# Reading an Antibody Interface on a ComEA Family Protein

## The target and its site

What are we looking at? The target is a ComEA family DNA-binding protein from Evtepia gabavorous, and the sequence here may be only one domain of it. Proteins of this family are best known for helping bacteria take up DNA.

Target sequence: MTKNPTAQTSQPVEEPEAPGMLEGEVLDLNTATLSDLMRLPGIGEKKGSAILAWRQEKGGFSAVEELLEVKGIGEATLERLRPYVTVGVPAVEKGGDHGTDSGG

The binder is an antibody Fv, a heavy and a light variable domain.

Starting design, heavy chain then light chain: VH: EVQLEESGPELVKPGASVKISCKASGYTFTQYAINWLRQKPGQGLEWIGWVRTRYTRYNEKFKDKATLTADTSSSIVYMHLSSLTSDDNAVYFCTRINGRGQFDYWGEGTLLTVSS VL: DILMTQTPLSLPVSLGDQASISCRSSQSLQLTTGINLLEWYLQKPGQSPTLLIYKASELESGVPDRFSGSGSGTDFTLKISRVEAEDLGVYYCFQNIYNPPTFGAGTKLEVK

Predicted structure:
């Protein structure tokens, strides 16, 4: 009966048109596949490919804001994506806290 | 000096559960996901899923078999396998995925034997 | 799931021979940017796999130049110009573009 955050446990999905993001799902930009990226709002095959290509060239994302360097992703798109993406431990205030990365 | 140290071999009975661990060192644990792969005897590699802090992704094939967790304070990833049968006999590898999506460091593998 | 079909499954060679291994994917692995995201891993006997080739043709650091990769879209080839004993083992192609990530069944390179 209750609305369940894992909808696939209680109801068969008869015809998923394009699987969107699951409730509470956050994609890691550095592990996401093209399939994952294409579930993000406003991200199709072209932008998803551009994200993967950028990741290959740069060796990964250090911050979500680096998505602005990807062709076809501007400020409006970045703001739509923020709830659904991460590069690791979420940044805290200034300096970006890397969690257990105390320097080296 | 990145190292992934898996727990030792497991011998268990059908129907039991097992928890395999992968201790990571030599890098910032929270920045990279740990993936688990299965290799049945004489067979190839299958991707099970990954975990990074509280974030996980599973191969749908394994979603009712495997549960991945991470303890950031100890830098250990765990894989819990439930309702074991002889179909689960395999070596299980943990491996780190880098920012380019490549498996760059691997554990030595954990042999799981489910015997009647 | 993306099927990765490797041929042959077993490749017996004499040391010094050229070896050629094929991988075919059920769906294109070429991004719209033109990059082919196909990787090759080698698992030597009793060891964990290691990365040899990425982006279909780029050698990982430390991999000898007797290895080469080629292909695009759905058809890829790994070649070894002169097989050495350290090259023996099982070669896997791998895609991580589509969920789930999938490996080929492997090609065992062994001395005949």
């Amino acid at each position: 009966m209750t609305k369940n955050p894992t909808a696939q446990t209680s109801q068969p999905v008869e015809e998923p048109e394009a699987p969107g993001m699951l409730e509470g799902e956050v994609l890691d930009l550095n592990t996401a596949t093209l399939s994952d990226l294409m579930r993000l709002p406003g991200i199709g095959e072209k932008k998803g490919s551009a994200i993967l290509a950028w990741r290959q060239e740069k060796g990964g994302f250090s911050a979500v804001e680096e998505l602005l360097e990807v062709k076809g992703i501007g400020e409006a798109t970045l703001e739509r994506l923020r709830p659904y993406v991460t590069v690791g431990v979420p940044a805290v205030e200034k300096g970006g806290d890397h969690g257990t990365d105390s320097g080296g | 000096e990145v190292q992934l140290e898996e727990s030792g071999p497991e011998l268990v009975k059908p129907g039991a559960s097992v928890k395999i661990s992968c201790k990571a060192s030599g890098y910032t644990f929270t920045q990279y996901a740990i993936n688990w792969l299965r290799q049945k005897p004489g067979q190839g590699l299958e991707w099970i899923g990954w975990v990074r802090t509280r974030y996980t992704r599973y191969n749908e094939k394994f979603k009712d078999k495997a549960t991945l967790t991470a303890d950031t304070s100890s830098s250990i990833v765990y894989m819990h396998l439930s309702s074991l049968t002889s179909d689960d006999n395999a070596v299980y590898f943990c491996t780190r995925i880098n920012g380019r999506g490549q498996f760059d460091y691997w554990g030595e593998g954990t042999l799981l034997t489910v015997s009647s | 799931d993306i099927l990765m079909t490797q041929t042959p499954l077993s490749l017996p060679v004499s040391l010094g021979d050229q070896a050629s291994i094929s991988c075919r994917s059920s769906q294109s692995l070429q991004l719209t940017t033109g990059i082919n995201l196909l990787e090759w891993y080698l698992q030597k006997p009793g060891q964990s796999p290691t990365l040899l080739i990425y982006k279909a043709s780029e050698l990982e650091s430390g991999v000898p130049d007797r290895f080469s990769g080629s292909g695009s879209g759905t058809d890829f080839t790994l070649k070894i110009s002169r097989v050495e004993a350290e090259d023996l083992g099982v070669y896997y192609c791998f895609q991580n573009i589509y969920n789930p990530p999938t490996f080929g069944a492997g090609t065992k390179l062994e001395v005949k």

Residues are numbered sequentially along each chain, not by an antibody scheme. The binding effects described here are plausible, but structures and outcomes alike are computed, and none has been measured.

What does the site offer? Its helices present greasy residues (Leu34, Met38, Leu52, Ala53) among polar and charged ones (Ser49, Gln56, Asp36, Arg39, Glu45, Lys46). Around them run loops holding Asp28, Asn30, Thr31, Thr33, Gly59, Gly60 and Thr86. In the starting model the heavy chain mostly meets the loops and Gln56, while the light chain lies along the helices.

Each variant below is compared with the parent sequence, meaning the best design so far.

## Heavy CDR1 to CDR3, and light CDR1

Q: Is the heavy p.Phe29Asp, heavy p.Arg52Val, light p.Leu37Phe variant a weaker or stronger partner for the target?

A: Apparently neither; it is predicted to bind about as well, and the parent sequence stays as it is. Heavy residue 29, in CDR-H1, has no lasting target contact before or after. In CDR-H2, heavy Arg52 forms a salt bridge with target Asp28; Val52 gives that up and rests against Asp28 and Gly88. Light Phe37 keeps Leu37's contact with Leu52 but loses Gln56. The docking also shifts, so the effects of the three changes can't be separated.

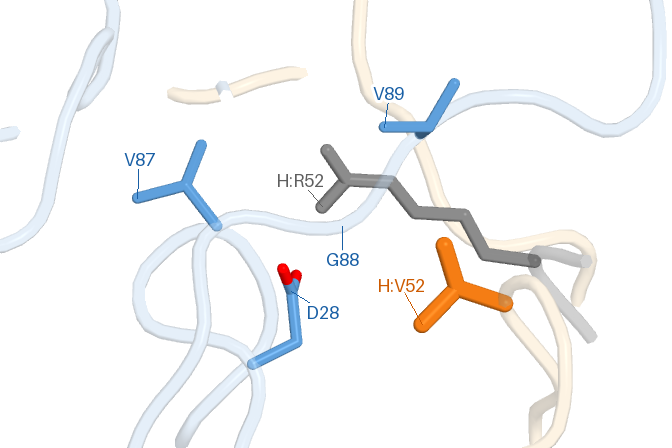
Heavy p.Arg52Val, with the old side chain in gray, the new one in orange and target residues Asp28, Val87, Gly88 and Val89 in blue. Dashes in these pictures mark polar contacts in a single prediction; a bond that most other predictions lack is treated as absent in the text.

Q: How's binding affected by heavy p.Arg52Gly, light p.Leu31Arg and light p.Leu37Ile together?

A: Negatively, and by a large margin, according to the prediction. The parent sequence is kept. In it, heavy Arg52 pairs with Asp28, light Leu31 lies against Ser49 and Leu52, and light Leu37 touches Leu52 and Gln56. The variant's modelled placement is too uncertain for its contacts to be read. One possible reason is that Arg31 puts a charge where a greasy side chain sat, but the trio doesn't show which change does the harm.

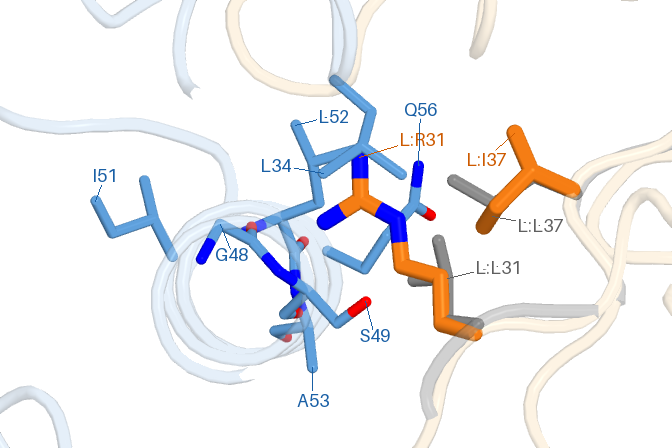
Light p.Leu31Arg and p.Leu37Ile, laid onto the earlier design's pose, near target Ser49, Leu52, Ala53 and Gln56.

Q: I need a binder at least as good as the parent sequence. Does the heavy p.Gln31Lys, heavy p.Ile97Met variant clear that bar?

A: Yes, and it is predicted to surpass it plainly. Both changes are carried forward. At position 31, in CDR-H1, a faint brush with target Asp101 becomes an equally faint one with Val89. At position 97, in CDR-H3, Ile97 only grazes Thr31, whereas Met97 settles firmly against it. Methionine's longer, unbranched side chain probably helps it reach, though the pair alone can't prove where the gain comes from.

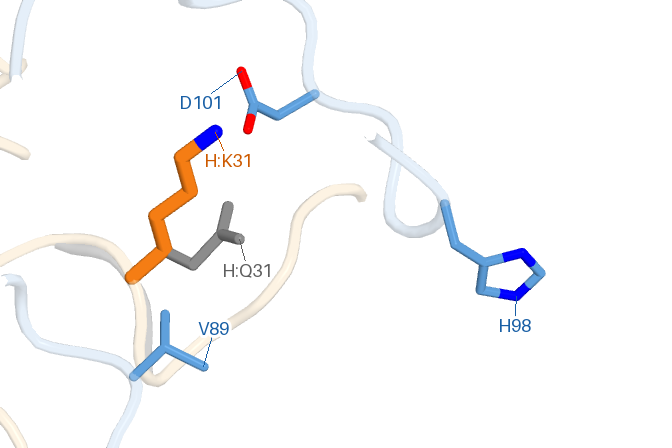
Heavy p.Gln31Lys, with target Val89, His98 and Asp101.

Q: If it isn't too much trouble, could you let me know whether heavy p.Tyr55Ile with light p.Leu37Ile is likely to hurt the interaction with the target?

A: Yes, it likely hurts it, so neither change is kept. Heavy Tyr55, in CDR-H2, touches target Thr86, and Ile55 has no lasting contact. Light Ile37 holds on to Gln56 but loses Leu52. The docking moves too, and light Thr33 no longer rests on Ser49. Lost contact area is a likely reason, but the blame can't be divided between the two changes.

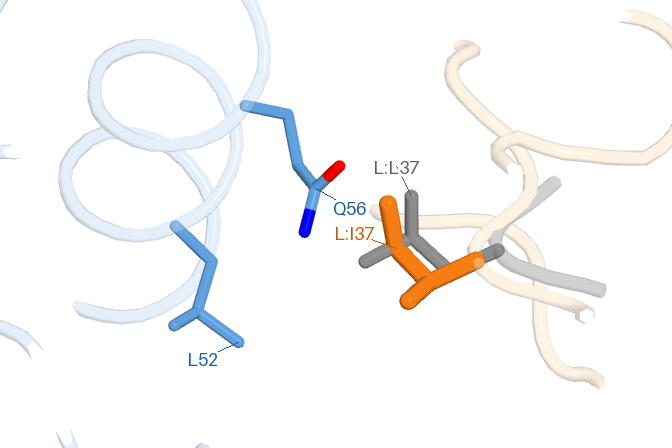
Light p.Leu37Ile, with target Leu52 and Gln56.

## Heavy CDR1 and CDR3, and light CDR1

Q: Is the heavy p.Lys31Gln, light p.Thr32Ser variant a weaker or stronger partner for the target?

A: Apparently neither, as far as the model can tell, and the parent sequence keeps Lys31 and Thr32. Returning heavy residue 31 to glutamine removes only a faint touch on Val89. Light Thr32, in CDR-L1, lies against Glu45 and Ser49 and hydrogen-bonds to Ser49, partly through its own backbone. Ser32 keeps the hydrogen bonds and loses the packing. Serine also carries a hydroxyl, which may be why so little changes.

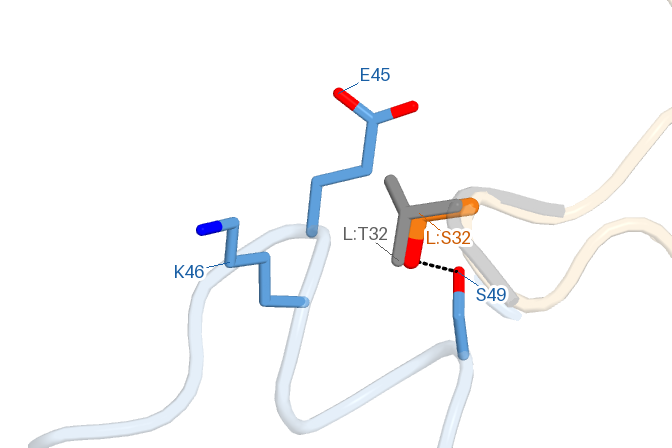
Light p.Thr32Ser, with target Glu45, Lys46 and Ser49.

Q: How's binding affected by heavy p.Tyr105Phe?

A: It isn't, really; the predicted binding is about the same, and Tyr105 stays. This CDR-H3 residue has no lasting contact with the target as tyrosine, and none as phenylalanine. The change removes one hydroxyl, which seems to matter little where the side chain isn't engaged.

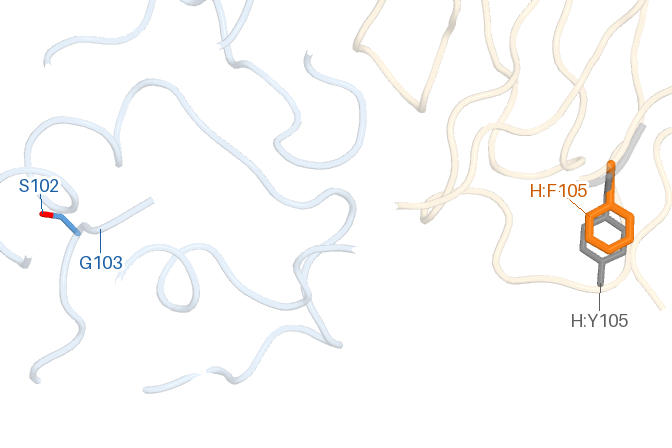
Heavy p.Tyr105Phe, with target Ser102 and Gly103.

Q: I need a binder at least as good as the parent sequence. Does the heavy p.Arg100Gln, light p.Thr32Tyr variant clear that bar?

A: No, it is expected to fall short, and the parent sequence stands. In CDR-H3, Gln100 reproduces the contacts of Arg100: a hydrogen bond from its backbone to Gln56, another from its side chain to the backbone of Gln56, and packing on Gln56 and Gly59. Light Tyr32 differs more. It keeps its backbone's hydrogen bond to Ser49 but trades the packing on Glu45 and Ser49 for contact with Lys46. Tyrosine's bulk may be the trouble, though losing the arginine's charge can't be ruled out.

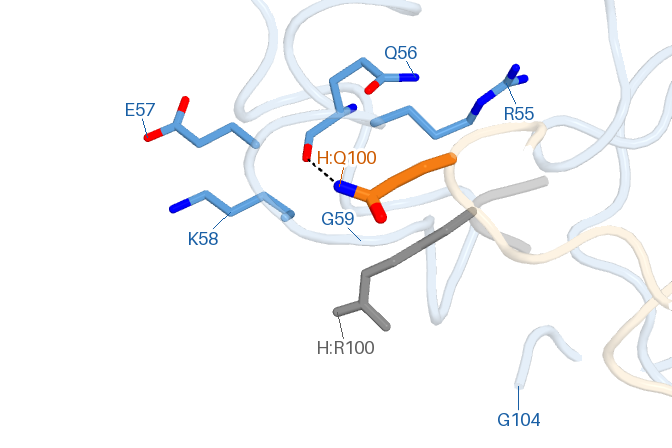
Heavy p.Arg100Gln, with target Arg55, Gln56, Gly59 and neighboring residues.

Q: If it isn't too much trouble, could you let me know whether light p.Leu31Thr is likely to hurt the interaction with the target?

A: Yes, it likely hurts it, and badly. Leu31 remains. This CDR-L1 leucine lies against Ser49, Leu52 and Ala53, while Thr31 merely skims Ser49, and the docking shifts. Here a single change stands alone, so the predicted loss belongs to it. Threonine is smaller and more polar, which probably suits the greasy Leu52 and Ala53 poorly.

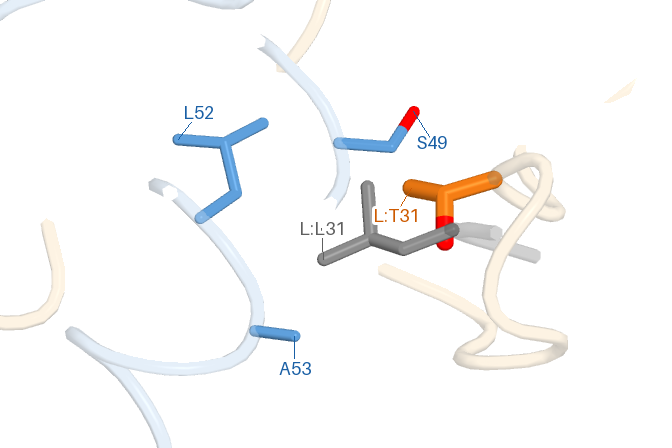
Light p.Leu31Thr, with target Ser49, Leu52 and Ala53.

## Heavy CDR2 and CDR3, and light CDR1 and CDR3

Q: Is the heavy p.Arg52Lys variant a weaker or stronger partner for the target?

A: Stronger, it appears, by a plain predicted margin, and Lys52 joins the parent sequence. Both side chains form a salt bridge with Asp28 and rest on Asp28 and Gly88. The arginine also hydrogen-bonds to the backbone of Gly88, and the lysine does not. Keeping the positive charge fits the acidic partner, but the contacts don't explain why lysine does better.

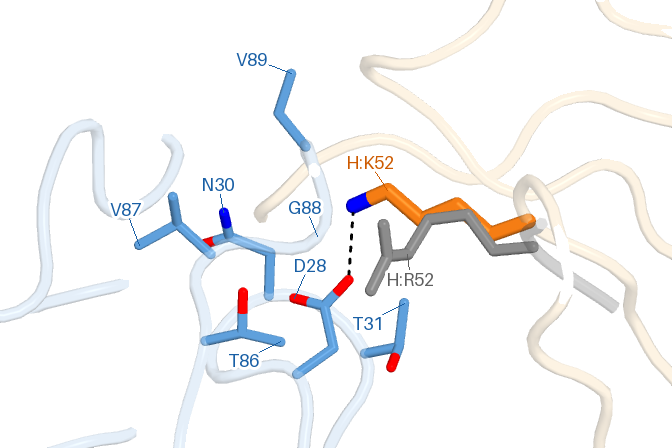
Heavy p.Arg52Lys, with target Asp28, Thr31, Gly88 and neighboring residues.

Q: How's binding affected by light p.Thr32Ile with light p.Leu37Arg?

A: Negatively, with a large predicted drop, so the parent sequence is unchanged. It has Thr32 packed on Glu45 and Ser49 and hydrogen-bonded to Ser49, and Leu37 touching Leu52 and Gln56. The model finds no trustworthy placement for the variant, so new contacts can't be described. Isoleucine has no hydroxyl and arginine brings a charge beside Leu52; either could contribute, and the pair doesn't say which.

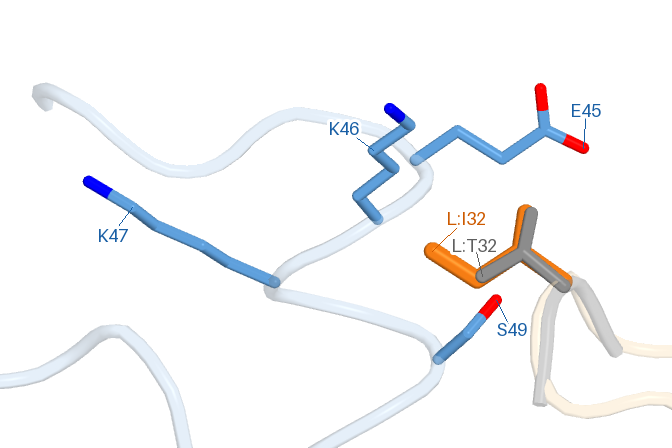
Light p.Thr32Ile, laid onto the earlier design's pose, near target Glu45, Lys46, Lys47 and Ser49.

Q: I need a binder at least as good as the parent sequence. Does the light p.Pro101Leu variant clear that bar?

A: Yes, it is predicted to match it, without improving on it, and Pro101 stays. This CDR-L3 proline has no lasting target contact, and Leu101 adds just a light touch on Thr33. So small a gain in contact is probably too little to matter.

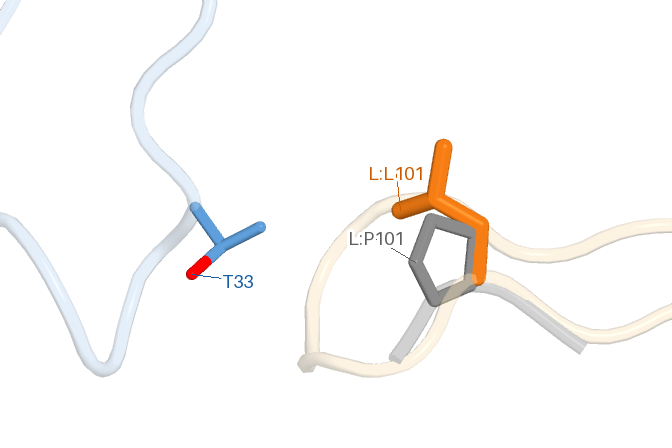
Light p.Pro101Leu, with target Thr33.

Q: If it isn't too much trouble, could you let me know whether heavy p.Tyr55Phe, heavy p.Gly99Asp and light p.Tyr98Trp together are likely to hurt the interaction with the target?

A: No, they should actually help, by a plain predicted margin. All three are carried forward. Heavy Tyr55 has no lasting contact in this parent sequence, while Phe55 rests on Thr86. In CDR-H3, Asp99 keeps the backbone hydrogen bond to Arg55 and adds packing on Asn30 and Gly60. In CDR-L3, Trp98 still covers Leu34 and now reaches Met38, as its larger aromatic surface might allow. Nearby, light Thr32 gains Lys46, and light Ile97 moves its packing from Leu34 to Leu52. The credit is shared, since no variant separates the three.

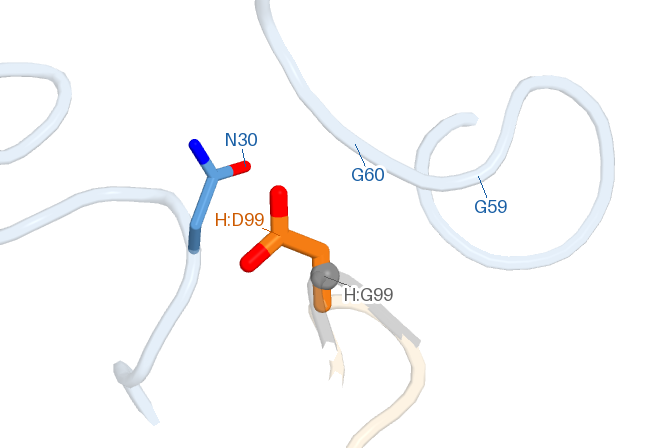
Heavy p.Gly99Asp, with target Asn30, Gly59 and Gly60.

## Heavy CDR2 and light CDR1

Q: Is the heavy p.Arg57Lys variant a weaker or stronger partner for the target?

A: Apparently neither; the prediction puts it level, and Arg57 stays. This CDR-H2 arginine forms a salt bridge with Asp36 while sitting near the like-charged Arg39. Lys57 keeps the salt bridge and is no longer close to Arg39, although the docking shifts. Both residues are positive, which is probably what Asp36 needs.

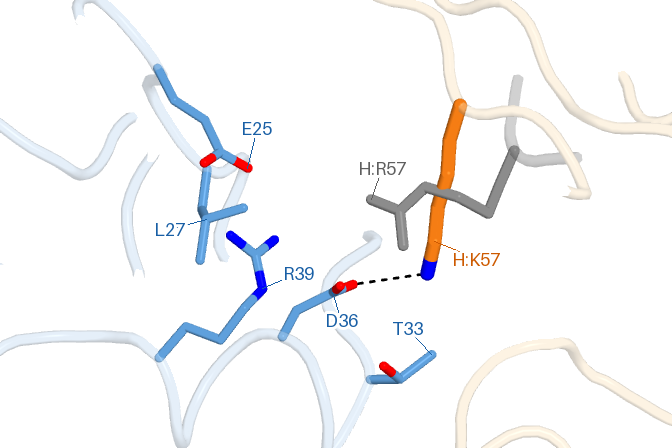
Heavy p.Arg57Lys, with target Asp36, Arg39 and neighboring residues.

Q: How's binding affected by light p.Thr32Ser, now on its own?

A: It isn't, really, in the model's estimate, and Thr32 stays. The threonine packs on Glu45, Lys46 and Ser49, and Ser32 loses that packing. The hydrogen bonds to Ser49 survive, even as the docking shifts. As before, the shared hydroxyl may explain the tolerance.

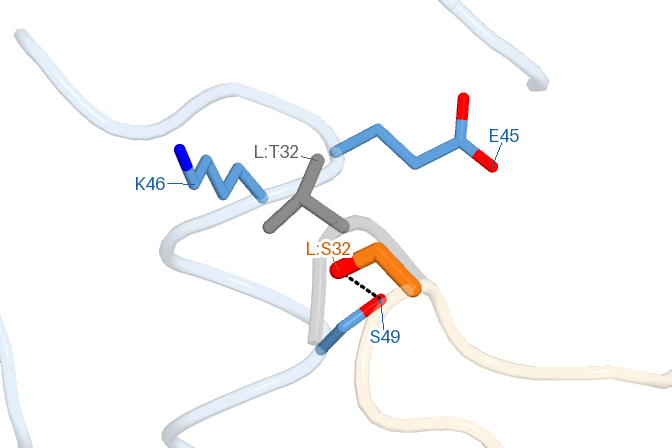
Light p.Thr32Ser, with target Glu45, Lys46 and Ser49.

Q: I need a binder at least as good as the parent sequence. Does the heavy p.Lys52Val, light p.Leu31Phe, light p.Thr33Leu variant clear that bar?

A: No, it is predicted to fall far short, and nothing is carried forward. The parent sequence has heavy Lys52 paired with Asp28, light Leu31 on Ser49, Leu52 and Ala53, and light Thr33 on Ser49 and Ala53. The variant gets no reliable placement, so its contacts stay unknown. Valine can't supply the lost charge, and the two light-chain changes add bulk, but the damage can't be assigned.

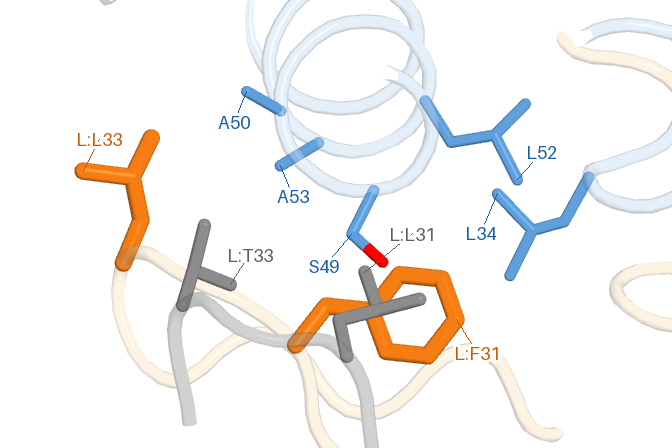
Light p.Leu31Phe and p.Thr33Leu, with target Ser49, Leu52, Ala53 and neighboring residues.

## What this target wants from a binder

The overall best is the parent sequence as it now stands. It carries heavy Lys31, Lys52, Phe55, Met97 and Asp99 and light Trp98, and is predicted to bind far better than the starting design.

Final design, heavy chain then light chain: VH: EVQLEESGPELVKPGASVKISCKASGYTFTKYAINWLRQKPGQGLEWIGWVKTRFTRYNEKFKDKATLTADTSSSIVYMHLSSLTSDDNAVYFCTRMNDRGQFDYWGEGTLLTVSS VL: DILMTQTPLSLPVSLGDQASISCRSSQSLQLTTGINLLEWYLQKPGQSPTLLIYKASELESGVPDRFSGSGSGTDFTLKISRVEAEDLGVYYCFQNIWNPPTFGAGTKLEVK

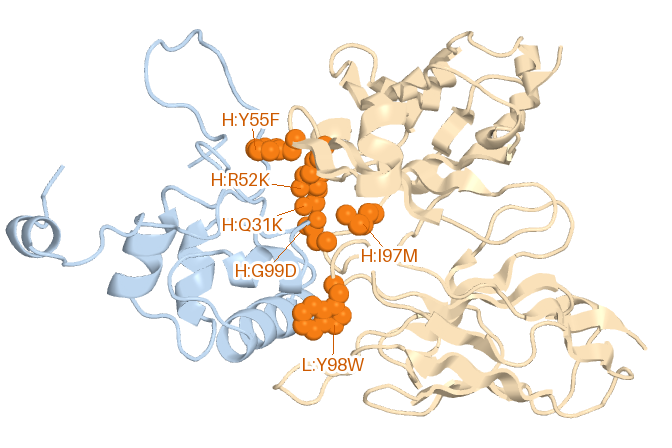
The whole final complex, target pale blue and binder pale orange, with side chains that differ from the start as orange spheres.

What do the predictions favor? On the heavy chain, they favor positive charge facing the acidic residues. Lysine at 52 is better than arginine for Asp28, while either serves at 57 for Asp36. The charge at 52 may not be essential, since valine holds level in one combination and fails in another. Methionine at 97 suits Thr31 and is the likelier source of its pair's gain, because undoing Lys31 alongside a light-chain change costs little. Phe55 and Asp99 look useful, but they arrive together with light Trp98. Residue 100 engages Gln56 as arginine or glutamine, so the need for arginine is unsettled.

On the light chain, leucine at 31 has the clearest support: threonine alone is predicted to do great harm, and arginine and phenylalanine appear only in failing combinations. Position 32 favors a small residue with a hydroxyl, threonine or serine; tyrosine and isoleucine are doubtful. Leucine is the safe choice at 37, where isoleucine and arginine appear only in losing combinations, though phenylalanine holds level in one. A broad aromatic at 98 seems to suit Leu34 and Met38. Ile97 and Asn99, never varied, hydrogen-bond along Thr33 to Asp36 and are best left alone.

What should be avoided? Chiefly, trading light Leu31 for something shorter and polar, and, more tentatively, placing charge or extra bulk in CDR-L1 against the helices. Heavy Tyr105 and light Pro101, which lack lasting contact, tolerate the changes tried but offer little to gain.